The target was an OmpR/PhoB-type domain-containing protein from Hyphomicrobiales, with this sequence: MHTLEERVRQLEEILAPSSVDIPVEWGLTITEKRVYACLASRAMASKAMIFQSLYSDQLEEPDPRIIDVFVCKLRKKLKPFGIAIATVRGEGYAL

The starting binder was an antibody Fv: VH: QVQLVQSGAEVKKPGASVKVSCKAFGVIPTRSAVHWVRQAPGQGLEWVGWISTSEGTTNYAQKFQGRVTMTRDTSISTAYMELSRLRSDDTAVYYCARVRGYLAGLAIWGQGTMVTVSS VL: DIQMTQSPSSVSASVGDRVTIACRASESIGSSLNWYQQRPGKAPQLLIYAAGILQSGVPSRFSGSGSGTDFTLTINSLQPEDFATYYCQQDQELPFTFGGGTKLEIK

We will call its heavy chain HC and its light chain LC, and number residues sequentially along each chain. All structures and binding effects here are model predictions, and experiments might show something different.

The site ran from the target's Arg42 and Ala43, across strand residues Ala86 to Val88, to Gly82 and the basic side chains Arg75, Lys79 and Arg89. HC CDR2 lay against Ala43, while HC Ala104 made a backbone hydrogen bond with Gly82. LC CDR3 paired its backbone with target Thr87, and LC Glu27 and Glu93 formed salt bridges with target Arg89.

The first variant combined HC S52G/L103W with LC E93D, and it ranked lower than the start. HC Ser52 had rested on target Ala43, HC Leu103 had grazed Phe81 and Gly82, and LC Glu93 had touched Thr87 as well as Arg89. The variant could not be placed reliably on the target, so we cannot say which swap mattered.

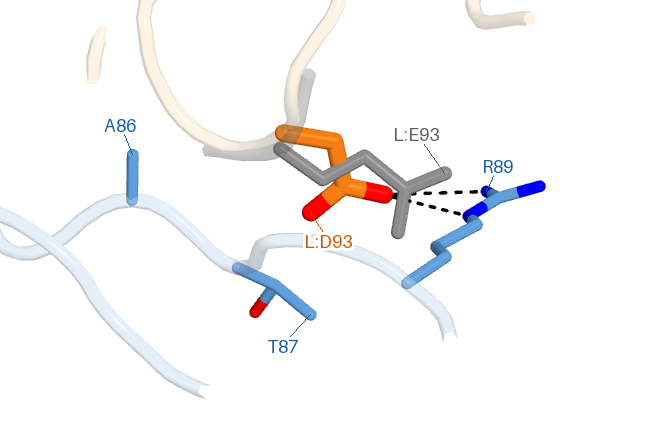
LC E93D is shown near target Ala86, Thr87 and Arg89, with the old side chain gray, the new one orange and target residues blue. Dashes in these pictures mark polar contacts in a single prediction; the text counts only contacts that most of the models share.

HC Y102M, in CDR3, reduced predicted binding. The tyrosine had only brushed target Tyr36, Gly82 and Ile83, and the methionine variant had no dependable pose. A rigid ring may have supported the loop better than a flexible chain, but such faint contacts explained little.

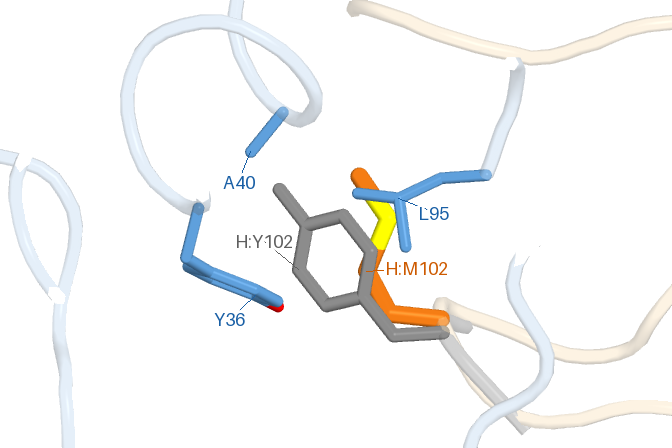
HC Y102M is laid onto the earlier pose, beside target Tyr36, Ala40 and Leu95.

With HC A104S and LC I53N/Q92F, predicted binding was weaker. HC Ala104 had bonded to target Gly82, and LC Gln92 to Arg75 and Thr87, all through the binder's backbone. LC Ile53 had skimmed target Lys79 through Gly82. The new arrangement was uncertain, and the swaps could not be separated.

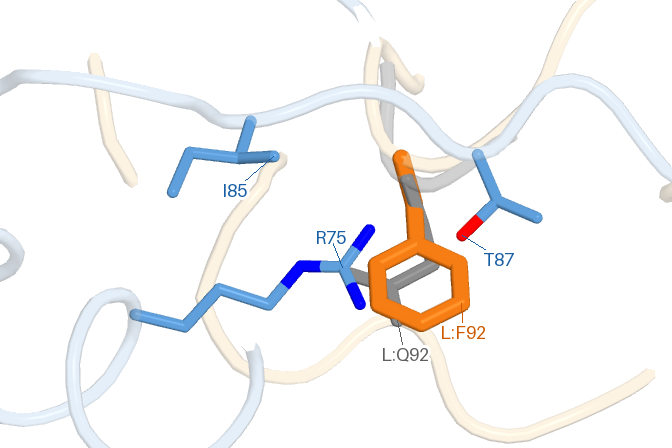
LC Q92F appears with target Arg75, Ile85 and Thr87.

LC Q92I, on its own, ranked lower than the start. No trustworthy structure showed what became of the bonds to target Arg75 and Thr87. Isoleucine branches close to the main chain, so it may have disturbed a position that bound through its backbone.

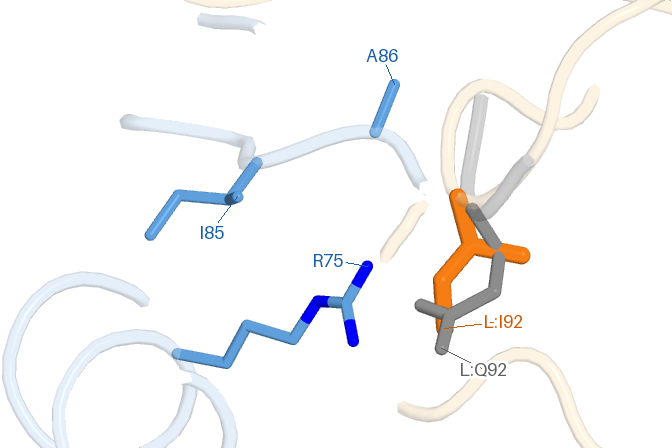
LC Q92I is drawn beside target Arg75, Ile85 and Ala86.

HC V99R, in CDR3, greatly improved predicted binding, and this variant became the current lead. Valine had made no lasting contact, whereas the longer arginine just reached target Ala84 and Leu95. HC Glu55 also settled against target Ala43, while HC Arg31 let go of Leu95. Because Leu95 ends the target chain, a positive charge may have suited its terminal carboxylate, although these light contacts hardly accounted for so large a gain.

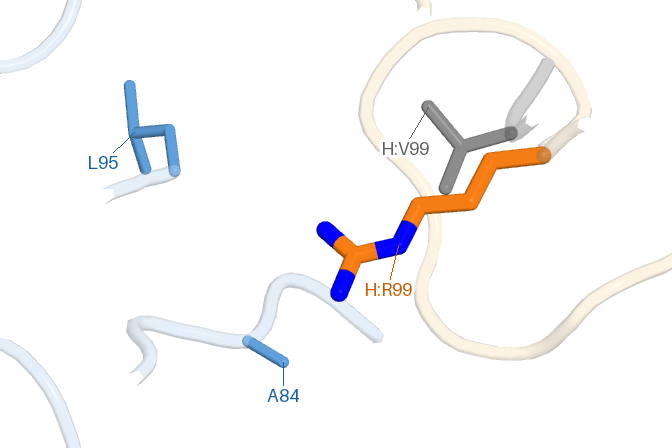
HC V99R is shown with target Ala84 and Leu95.

On that background, HC A104S made predicted binding much weaker. Alanine had held its backbone against target Gly82, and with serine no convincing complex emerged. Glycine allows a very close approach, so the added hydroxyl may have lacked either room or a hydrogen-bond partner.

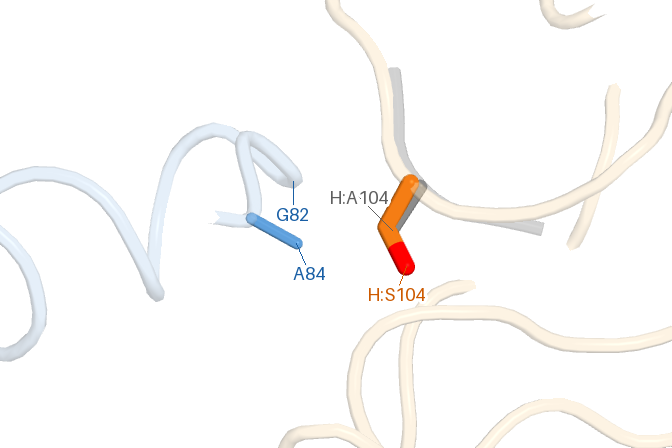
HC A104S appears beside target Gly82 and Ala84.

HC R31F, in CDR1, was predicted to impair binding. In the current lead, arginine hydrogen-bonded to the backbone of target Ala40; phenylalanine lay against Ser41 and Arg42 instead. HC Arg99 and Tyr102 gained bonds to the target backbone, yet the net effect was a loss, suggesting that this helix end favored a flexible hydrogen-bond donor at HC 31.

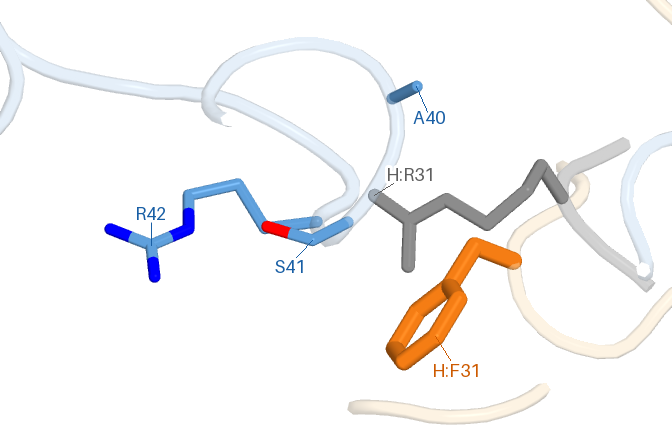
HC R31F is shown near target Ala40, Ser41 and Arg42, with the old binder laid onto the new pose.

The LC S31T variant, altered in CDR1, ranked lower. Serine had both touched target Lys79 and hydrogen-bonded to it, while threonine kept only the touch. Its extra methyl group may have turned the hydroxyl away from the lysine.

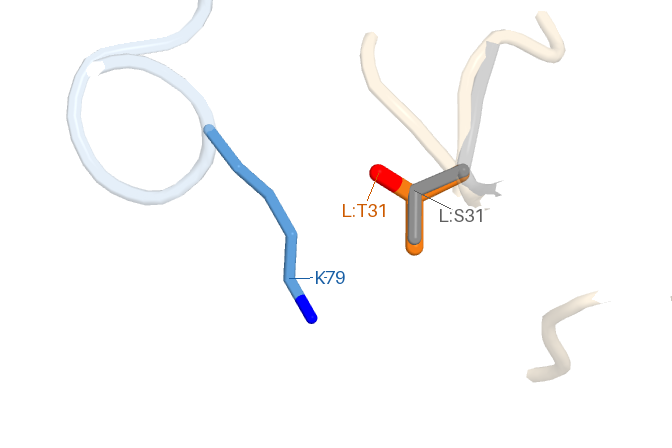
LC S31T is shown at target Lys79, with the old binder laid onto the new pose.

Combining HC R31W with LC S31E/A50S sharply reduced predicted binding. The swaps replaced side chains that had bonded to target Ala40 and Lys79, along with LC Ala50 at the edge of Lys79 and Gly82. Glutamate near a lysine might look attractive, but without a reliable pose its effect could not be told from the others.

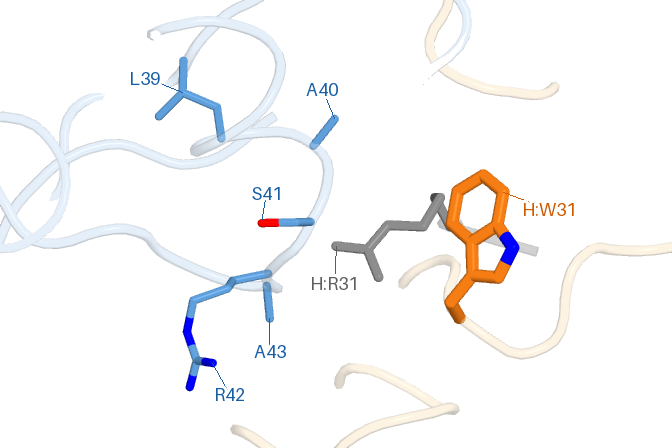
HC R31W is laid onto the earlier pose, beside target Leu39 through Ala43.

LC G52D, in CDR2, gave stronger predicted binding and joined HC V99R in the current lead. Glycine had made no steady contact, while aspartate formed a salt bridge with target Lys79. LC Ser31 lost its hydrogen bond to that lysine, which had plausibly found a better partner. Meanwhile, HC Arg99 and Tyr102 gained bonds to the backbones of target Leu95 and Ala40, respectively, and these may have contributed.

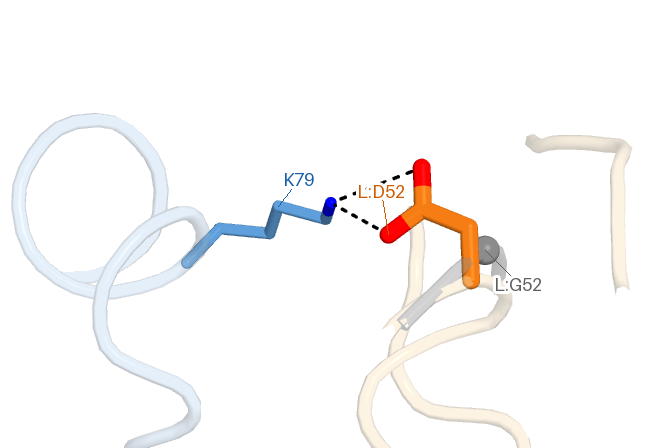
LC G52D is drawn with target Lys79.

HC N59F with LC Q92Y/E93L ranked higher, and all three swaps were carried forward. In HC CDR2, Asn59 had scarcely reached target Val88, whereas phenylalanine packed against both Met44 and Val88, a natural match for a nonpolar ring. LC Tyr92 kept the backbone bonds to target Arg75 and Thr87 and added packing against Arg75. LC Leu93 gave up the salt bridge but lay against target Thr87 and Arg89. Broader packing probably outweighed the lost charge pair, though no single swap could take the credit.

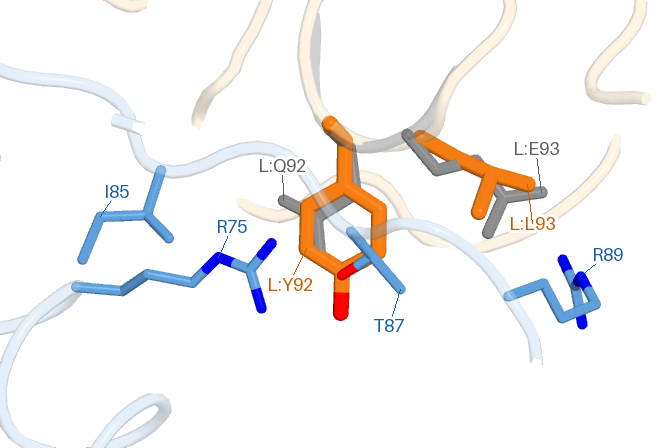
LC Q92Y/E93L appears with target Arg75, Ile85, Thr87 and Arg89.

Predicted binding was reduced by LC F96V, in CDR3. The ring had covered target Ala86, and valine made no steady contact. LC Leu94 picked up contacts with target Ala86 and Val88, but HC Phe59 lost Met44. Reaching a target side chain as small as alanine apparently required a large one from the binder.

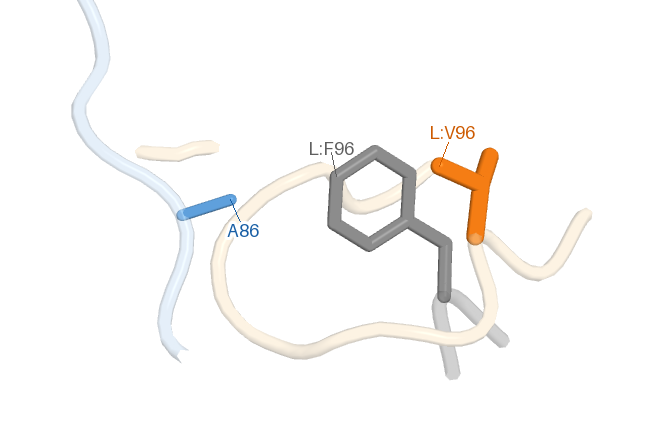
LC F96V is shown beside target Ala86.

HC L103N left predicted binding essentially unchanged, so leucine stayed. It had rested on target Gly82, while asparagine only grazed Phe81 and Gly82. This side chain seemed to matter much less than that of its neighbor, HC Ala104.

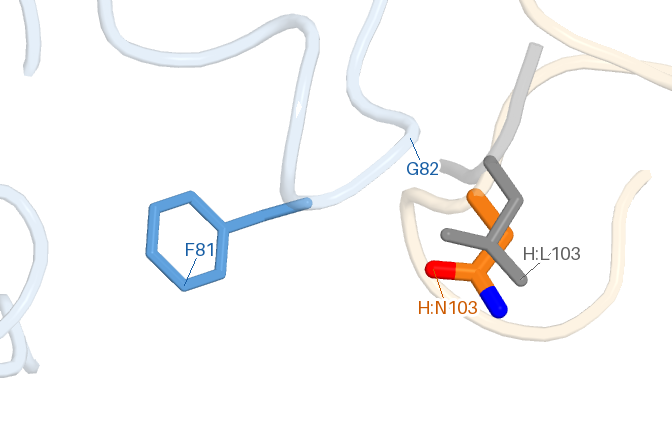
HC L103N is drawn with target Phe81 and Gly82.

The variant carrying HC R31Y/E55N and LC L93E ranked lower. HC Tyr31 touched target Ala40 and Ser41 but lacked the bond that arginine by then made to the Ser41 backbone. HC Asn55 lost glutamate's packing and its bond to the backbone of target Ala43. LC Glu93 restored the salt bridge with target Arg89, which apparently could not offset the losses in the HC.

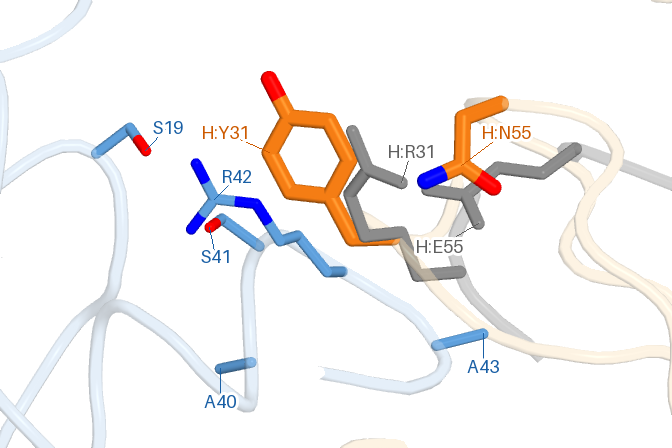
HC R31Y/E55N appears with target Ser19 and Ala40 through Ala43.

HC W50Y/Y102W with LC L93D was predicted to impair binding. HC Trp50 had packed against target Ala94, which the smaller tyrosine hardly reached. HC Trp102 touched target Glu12 and Ala40 but lacked tyrosine's bond to the Ala40 backbone. LC Asp93 gained a salt bridge with target Arg89 and lost Thr87. Any of these losses could have been responsible.

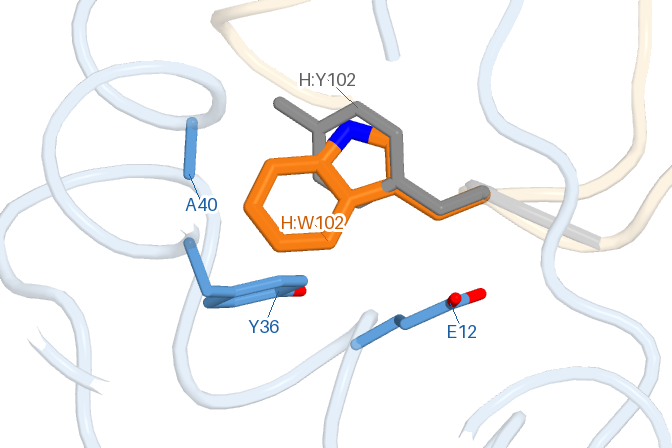
HC Y102W is shown near target Glu12, Tyr36 and Ala40, with the old binder laid onto the new pose.

With HC R99M, predicted binding was weaker. Arginine had hydrogen-bonded to the backbone of target Leu95, whereas methionine found no stable contact, and HC Phe59 and Tyr102 lost some packing too. Taken with the earlier valine, this suggested that the position needed arginine's charged, hydrogen-bonding tip as well as length.

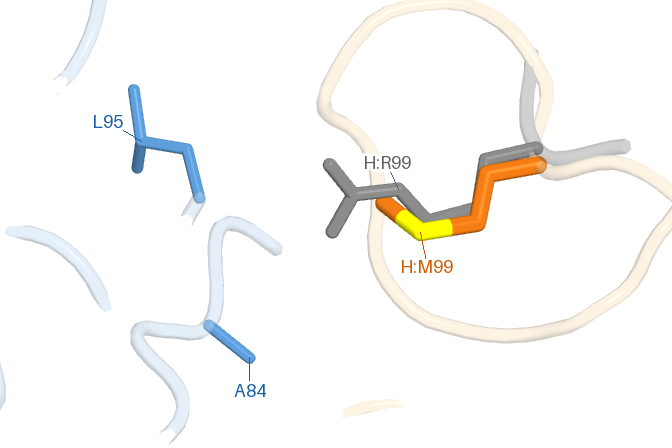
HC R99M is drawn beside target Ala84 and Leu95.

HC E55W/A104Y with LC F96L ranked far lower. The original residues had engaged target Arg42 and Ala43, Gly82, and Ala86, respectively, and the variant had no credible pose. Since even serine had been costly at HC 104, crowding by tyrosine was a reasonable suspect, though it was not tested alone.

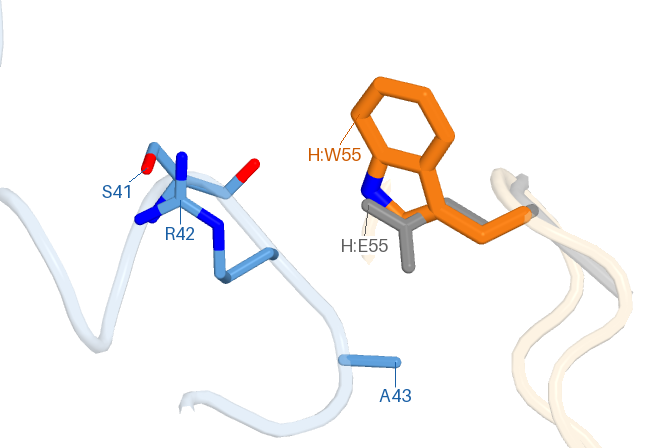
HC E55W is laid onto the earlier pose, beside target Ser41, Arg42 and Ala43.

After LC L93Q, predicted binding was about the same, and the current lead was kept. Glutamine stayed against target Thr87 but lost leucine's contact with Arg89, and HC Tyr102 lost some packing. A nonpolar side chain therefore seemed optional at LC 93.

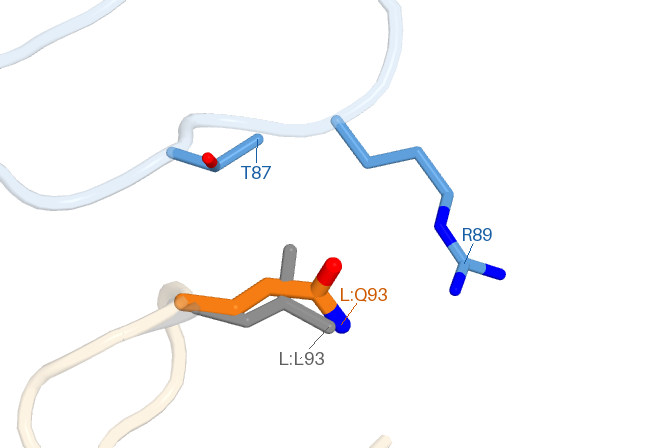
LC L93Q is shown near target Thr87 and Arg89, with the old binder laid onto the new pose.

The best design overall carried HC N59F/V99R and LC G52D/Q92Y/E93L. It ranked far higher than the start, and its interface was predicted with confidence.

Its sequence was: VH: QVQLVQSGAEVKKPGASVKVSCKAFGVIPTRSAVHWVRQAPGQGLEWVGWISTSEGTTFYAQKFQGRVTMTRDTSISTAYMELSRLRSDDTAVYYCARRRGYLAGLAIWGQGTMVTVSS VL: DIQMTQSPSSVSASVGDRVTIACRASESIGSSLNWYQQRPGKAPQLLIYAADILQSGVPSRFSGSGSGTDFTLTINSLQPEDFATYYCQQDYLLPFTFGGGTKLEIK

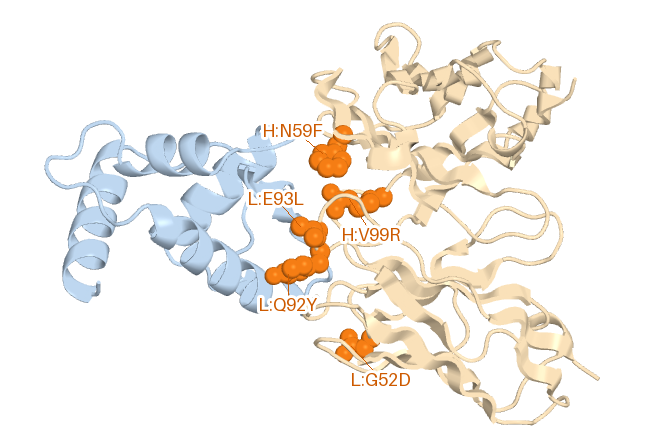
The whole final complex is shown with the target pale blue, the binder pale orange and the side chains that differ from the start as orange spheres.

So what did this target want from a binder? The predictions favored side chains that hydrogen-bonded to its exposed backbone. The clearest case was HC Arg99 at target Leu95, followed by HC Arg31 at Ala40 or Ser41, with less direct support for HC Tyr102 at Ala40 and HC Glu55 at Ala43. They also favored an acid at LC 52, facing target Lys79, and close backbone pairing, with a small alanine at HC 104 against target Gly82 and with LC 92 and 94 along target Thr87.

Around those bonds, the predictions favored aromatic packing. LC Phe96 on target Ala86 was tested alone, while HC Phe59 on Met44 and Val88, HC Trp50 on Ala94 and LC Tyr92 on Arg75 were judged only in combinations. HC 103 and LC 93 tolerated polar amides, and a salt bridge from LC 93 appeared dispensable. The changes to avoid were enlarging HC 104, shrinking LC 96, putting a beta-branched residue at LC 31 or 92, and trading a side chain that bonded to the target's backbone for one that offered only bulk.